Variants of a minibinder against a two-component response regulator

The target is a two-component response regulator from Epsilonproteobacteria: MSNKILLVEDDRLFSETLQEFLEEEGFVVDVARTMQDAIDLHYNNRYDLLLLDVMLPDGDGFTLLKELRSIEDMTPAIFITSKKQKSDIKEGFLLGGDDYLTKPIDLEELLLRIGAILRRINGEKVIQIDGYHFYPEQFLLKKGSEVIELKQKELQLLHLFVKNRKKVVTKEQIFQTLWSHEEIISEGSLRVYISTLKKIFGKDSIQNIRSIGYRFEK

We start from this 63-residue minibinder: SEERRERLKELFMRRFREYFPDMTPEEQEEHGEQYFNYLFGDPEDEEKYPGIEEYFREREARR

Predicted structure:
Amino acid sequence: MSNKILLVEDDRLFSETLQEFLEEEGFVVDVARTMQDAIDLHYNNRYDLLLLDVMLPDGDGFTLLKELRSIEDMTPAIFITSKKQKSDIKEGFLLGGDDYLTKPIDLEELLLRIGAILRRINGEKVIQIDGYHFYPEQFLLKKGSEVIELKQKELQLLHLFVKNRKKVVTKEQIFQTLWSHEEIISEGSLRVYISTLKKIFGKDSIQNIRSIGYRFEK
Amino acid sequence: SEERRERLKELFMRRFREYFPDMTPEEQEEHGEQYFNYLFGDPEDEEKYPGIEEYFREREARR
């Protein structure tokens, strides 16, 4: 199921290049070169995300977003602006824009921001940890297309850590989460699960807080 | 990634050559790379190409 993006940009080289690239990345992309074209396309289509240039020949991206918000259209938007228009960032924030990128566009940053927004919209819980993508509801950890094999309790432990990022998780919380009332709790197994996760995310990814529990540093 | 950036550049340069067929291959490479870097690359390149964005707008006609 491909997400649909409306790119509002009047520069043909920029817009056509970005459109084709994003389509190769798996998106469906329509391009509008004016504010009016964007309104017409948005009226006749449903988009998951708007990529809006601030400067348009018949208006600007802020005005477009303001009009959409006035009719309670809450489609997420990322603004694309030149670095000489940094004062416009404050105005877009006040209008409820989701994010900003400045030209020149950092492609990896753009893809990260698109991904974050689309995960929120699609209702799938996908958690990014360094270069990994964690799908806790599916008990799945991936690096790119590669599935990283972990035991179910290791995935449950990772989920508990991610829910409590940068906070101490006590041994009691871990035991209550990973072992049911009818299971025998194994502190030795816990140490093995911790070691396995450290091999994946690095030895400094999990800190042992003596006699209390552990803290996930990622 | 470097691979994604190289693909993006490949797509851009193909279109640049289509838009400016009267440039020599050397001019296409030079100006295309500079404009690519203005849009997707080194922030310092926008000072080297202050008029290229204006050139494209005039070519595309006003709305």

The site is largely helical, with a hydrophobic patch formed by target L13, F14, F21, I105 and L107 amid acidic residues. The binder's first helix lays L8, L11, F12 and F16 on the patch and pairs its arginines with target glutamates, while its second helix adds Y35, L39 and F40. All the structures and binding effects here are computed, not measured.

Each candidate makes changes to the best binder so far, which we call the baseline.

1. We begin with R to E at position 7 and L to F at position 8, a pair predicted to diminish binding. Position 7 loses its salt bridge to target E24. The phenylalanine meets target T17, F21 and L107 as the leucine does, but the binder shifts and its R4 lets go of target E108 and L111. Reversed charge or added bulk could be responsible, and we keep neither.

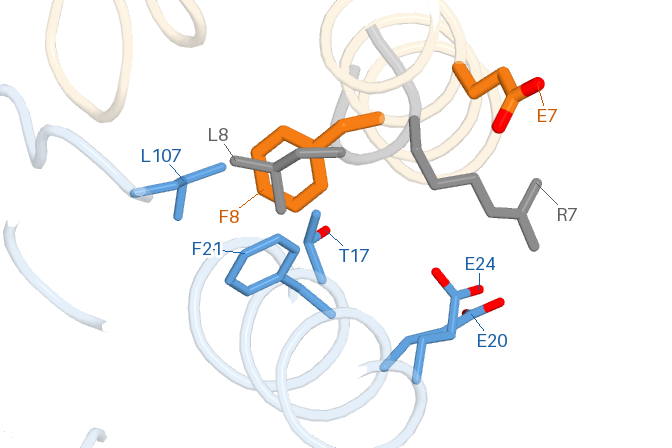
R to E at position 7 and L to F at position 8, with old side chains gray, new ones orange, and target T17, E20, F21, E24 and L107 blue. These views use one predicted model apiece and draw its polar contacts as dashes; the text counts only contacts that most of the models share.

2. G to E at position 51 leaves predicted binding about the same. Neither residue makes lasting contact with the target from this spot in the fourth helix, and the baseline stands.

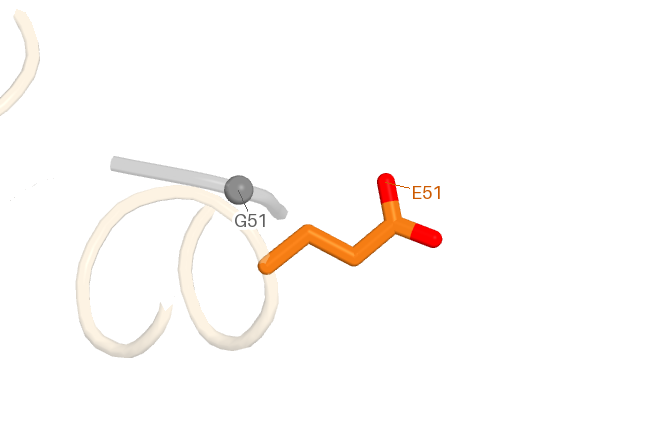
G to E at position 51, with no target residue near enough to show.

3. L to I at position 11, with E to H at position 46, is favored by the calculation. Isoleucine, which branches closer to the backbone, keeps the contacts with target E20 and F21 and adds T17. In the third helix, position 46 trades a salt bridge to target K83 for packing against K103 and P104. A closer fit at either place may explain the gain, and both changes enter the baseline.

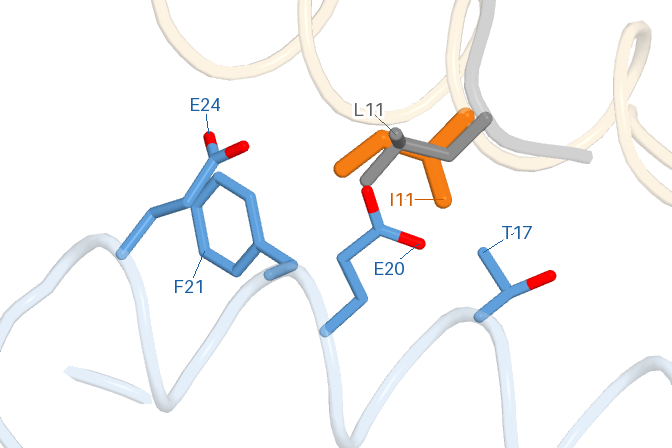
L to I at position 11, beside target T17, E20, F21 and E24.

4. Next come R to F at position 5 and N to L at position 37, together predicted to boost binding. Before and after, position 5 only grazes target L107 and position 37 only grazes target P104, while binder P43 loses its contact with that proline. The contacts do not explain the gain. We carry both changes forward.

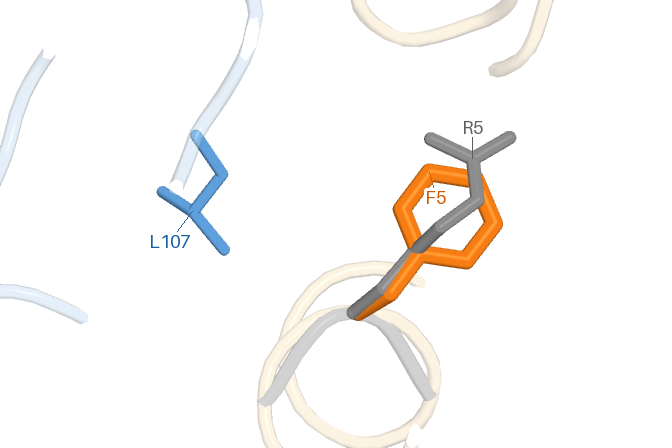
R to F at position 5, near target L107.

5. With R to K at position 15, expected binding holds level. The arginine forms salt bridges with target E16 and E20; lysine keeps only the one to E20 but lies against E16, T17 and E20. The added packing may offset the lost bridge. The baseline keeps its arginine.

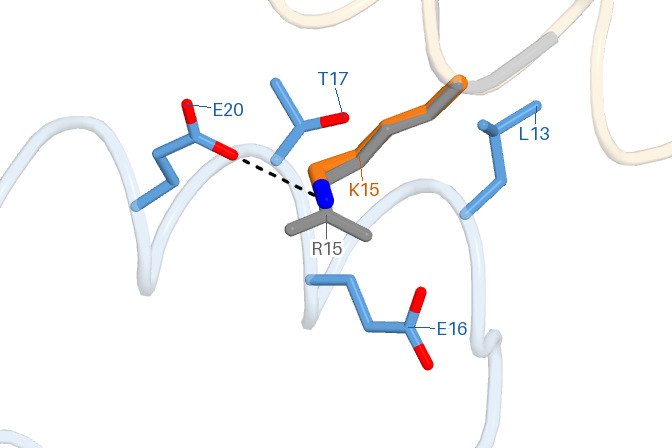
R to K at position 15, among target L13, E16, T17 and E20.

6. The calculation is indifferent to R to N at position 57. This fourth-helix arginine bridges to target D10 and touches D11, but also sits near the positive K103. Asparagine merely brushes target D11, so an attraction and a repulsion may vanish together. We leave the baseline alone.

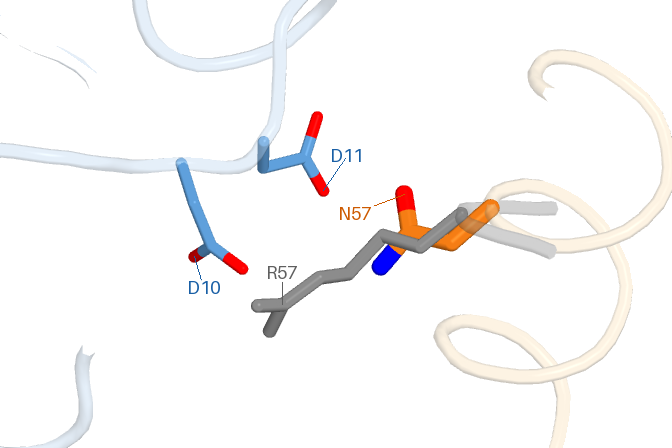
R to N at position 57, near target D10 and D11.

7. Y to R at position 19 makes little difference to modelled binding. Both side chains rest against target R12 and L13, though arginine gives up the hydrogen bond to target E16 and brings like charge near R12. Perhaps packing matters most here. The tyrosine stays.

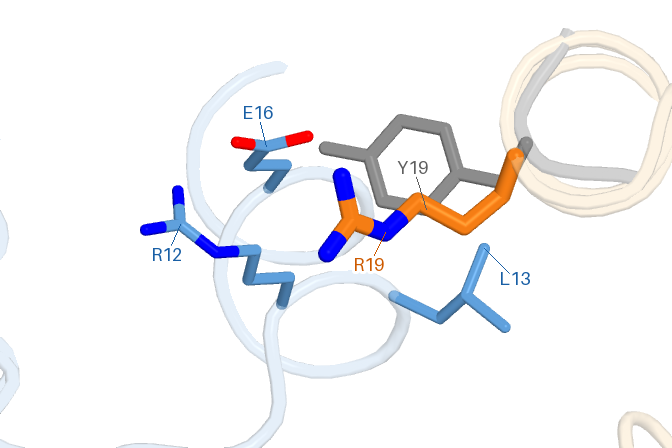
Y to R at position 19, with target R12, L13 and E16.

8. F to Y at position 40, with E to D at position 53, is predicted to bind much like the baseline. The ring stays against target F14 and I105, adding a hydrogen bond to the F14 backbone. The shorter acid at 53 loses a salt bridge to target K103 but eases the crowding of negative charge near E9 and D11. Neither change is kept.

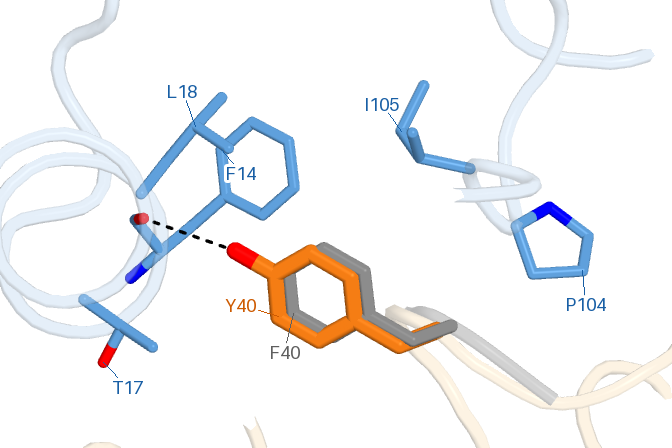
F to Y at position 40, among target F14, T17, L18, P104 and I105.

9. The candidate with I to R at position 11 and E to F at position 60 is expected to be a weaker binder. The arginine bridges to target E20 and E24 but abandons T17 and F21, and binder R7 loses its own bridge to target E24. Phenylalanine at 60 lies against target R12 and L13, without the glutamate's hydrogen bond to the L13 backbone. Lost nonpolar packing at 11 is a plausible cause, though not an isolated one. We set both aside.

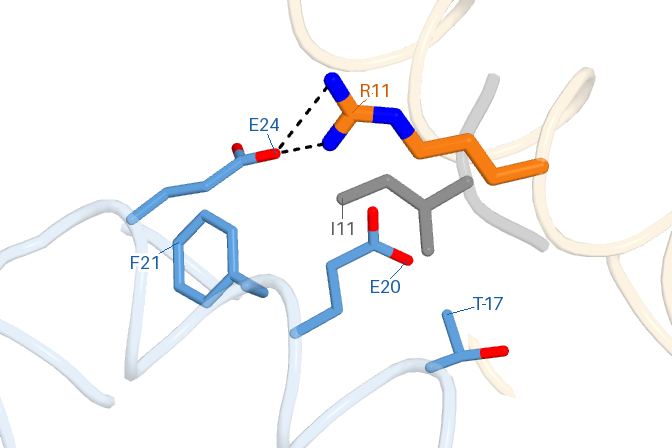
I to R at position 11, beside target T17, E20, F21 and E24.

10. L to K at position 8, with Y to F at position 19, is predicted to impair binding severely. Lysine keeps contact with target L107 but loses T17 and F21. Phenylalanine still covers target R12 and L13, and touches E16 without a hydrogen bond. A charge on the hydrophobic patch seems the likelier cause, since burying one is costly. The baseline stands.

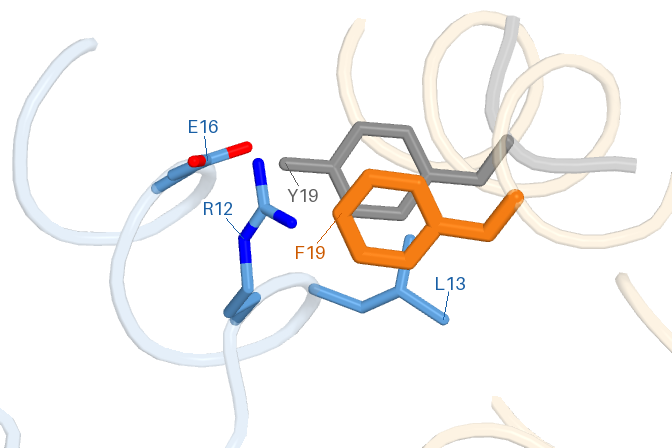
Y to F at position 19, with target R12, L13 and E16.

11. R to K at position 15 returns alongside E to R at position 33, and predicted binding hardly moves. Lysine again exchanges the bridge to target E16 for broader packing, while position 33, in the second helix, has no stable partner with either charge. We keep neither.

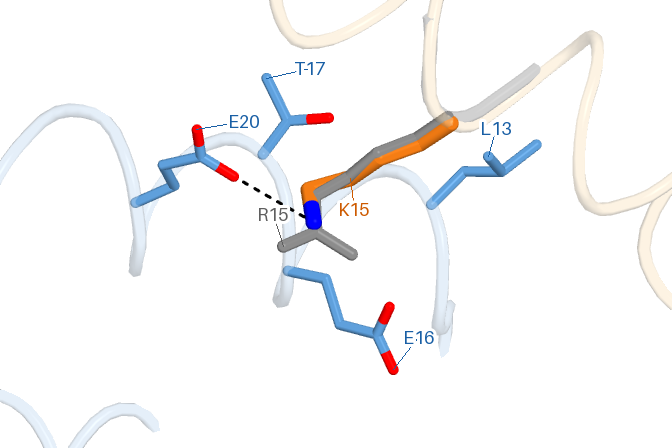
R to K at position 15, facing target L13, E16, T17 and E20.

12. Combining R to E at position 14 with Y to F at position 19 is neutral in the calculation, so the baseline remains. Position 14 loses its bridge to target E20, but binder R7 picks up that partner, perhaps compensating. Phenylalanine behaves as in candidate 10, which points further to the lysine at 8 as the trouble there.

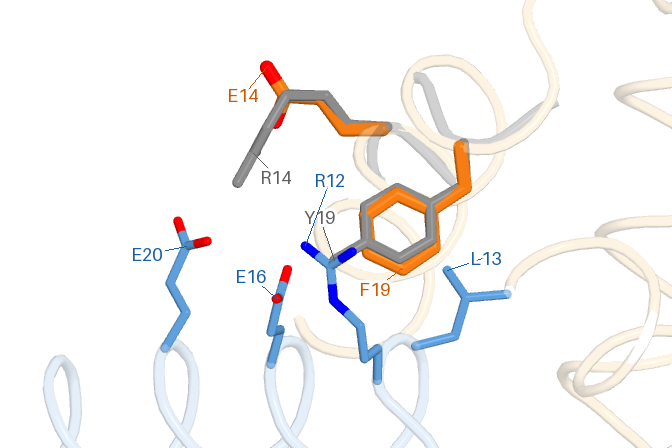
R to E at position 14 and Y to F at position 19, with target R12, L13, E16 and E20.

13. E to Y at position 53 and E to Q at position 60 yield an expected tie with the baseline. Tyrosine only skims target E9, D11 and K103, shedding repulsions and a salt bridge alike. Glutamine replaces a repulsion from target D11 with a hydrogen bond, and bonds to the backbone of R12 as well as L13. Despite the tidier chemistry, neither is carried forward.

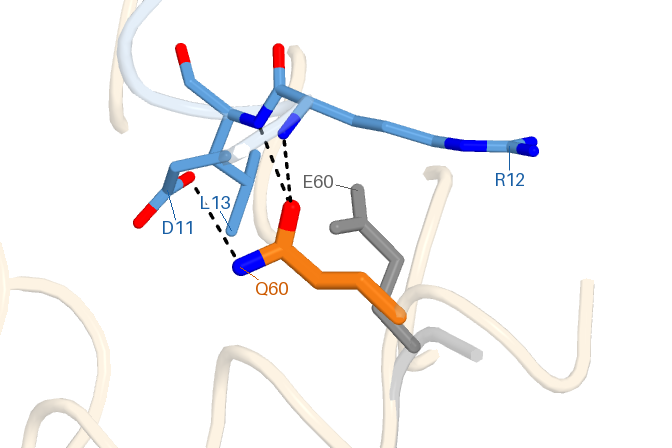
E to Q at position 60, near target D11, R12 and L13.

14. F to I at position 56 makes the design more likely to bind, by the model. The phenylalanine has no lasting target contact, and isoleucine just brushes target L13, while binder H46 and E53 both lose touch with target K103. These contacts offer no clear reason for the gain. Isoleucine joins the baseline.

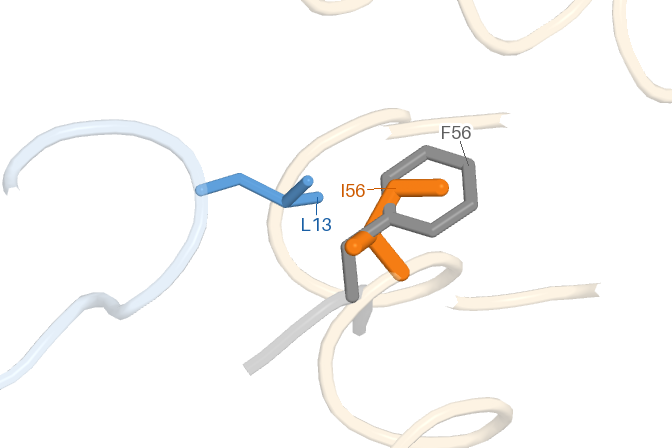
F to I at position 56, near target L13.

15. R to Y at position 4, with Y to N at position 35, is strongly disfavored by the calculation. Tyrosine at 4 still lies on target F21 and L111 but cannot form the salt bridges to E25 and E108. The small asparagine loses the hydrogen bond to target D11 and scarcely reaches L13. Binder L39 and F40 also release target I105. Either change could contribute, and both are dropped.

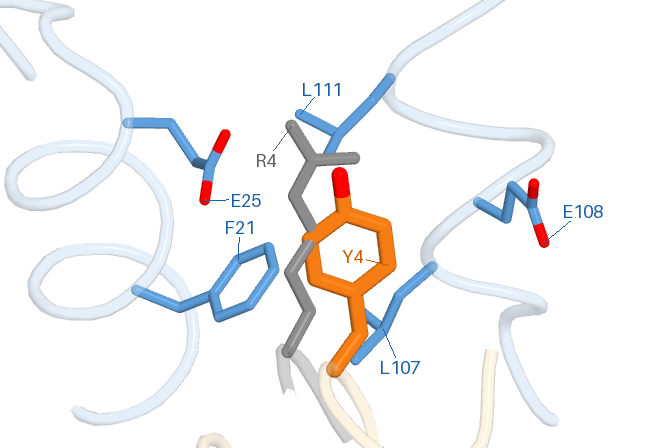
R to Y at position 4, among target F21, E25, L107, E108 and L111.

16. S to Y at position 1 and Y to R at position 38 are expected to give a far weaker binder. In the opening loop, a backbone hydrogen bond to target E108 gives way to packing, and binder R4 loses its bridge to the same glutamate. Position 38 only grazes target P104 either way. The loosened hold on target E108 may matter, though we cannot separate the changes. Neither is kept.

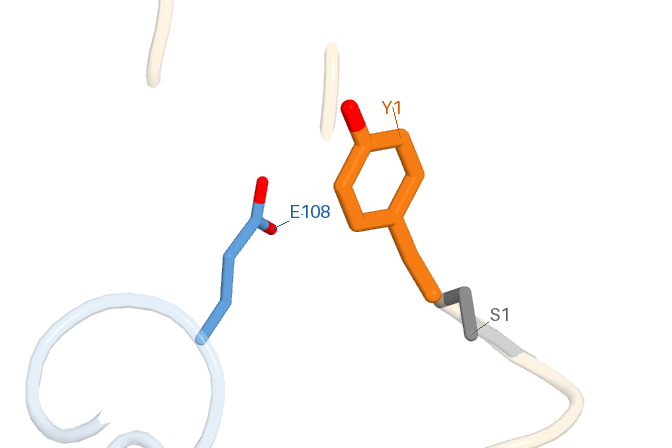
S to Y at position 1, beside target E108.

The best design overall is candidate 14, which carries F5, I11, L37, H46 and I56 and is predicted to bind far better than the start: SEERFERLKEIFMRRFREYFPDMTPEEQEEHGEQYFLYLFGDPEDHEKYPGIEEYIREREARR

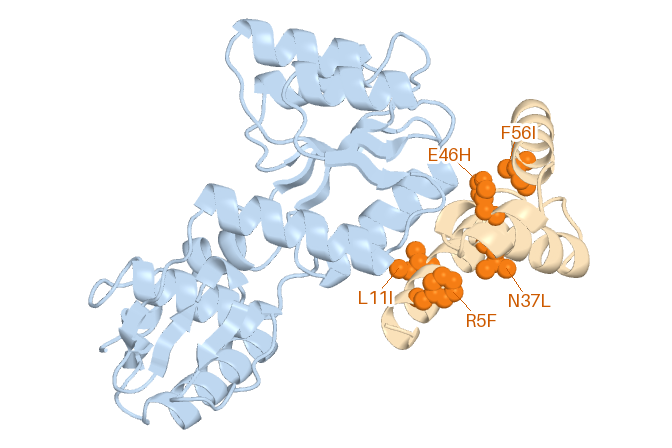
The final complex, with the target pale blue, the binder pale orange, and side chains that differ from the start as orange spheres.

So what does this target want? The predictions favor nonpolar side chains at binder positions 8, 11, 12 and 16, covering target L13, T17, F21 and L107. Around them belong positive residues: binder R4 for target E25 and E108, binder R7 for target E24, and arginine or lysine at 15 for target E20. In the second helix, the favored design has Y35 bonding to target D11, L39 pairing backbones with target I105, and an aromatic ring at 40 on target F14.

The predictions also favor I11 with H46, F5 with L37, and I56, and they tolerate variety at binder positions 19, 33, 51, 53 and 57. What they suggest avoiding, always from paired changes, is charge at 8 or 11, an acid at 7 with extra bulk at 8, and combinations that break the polar contacts of binder S1, R4 and Y35.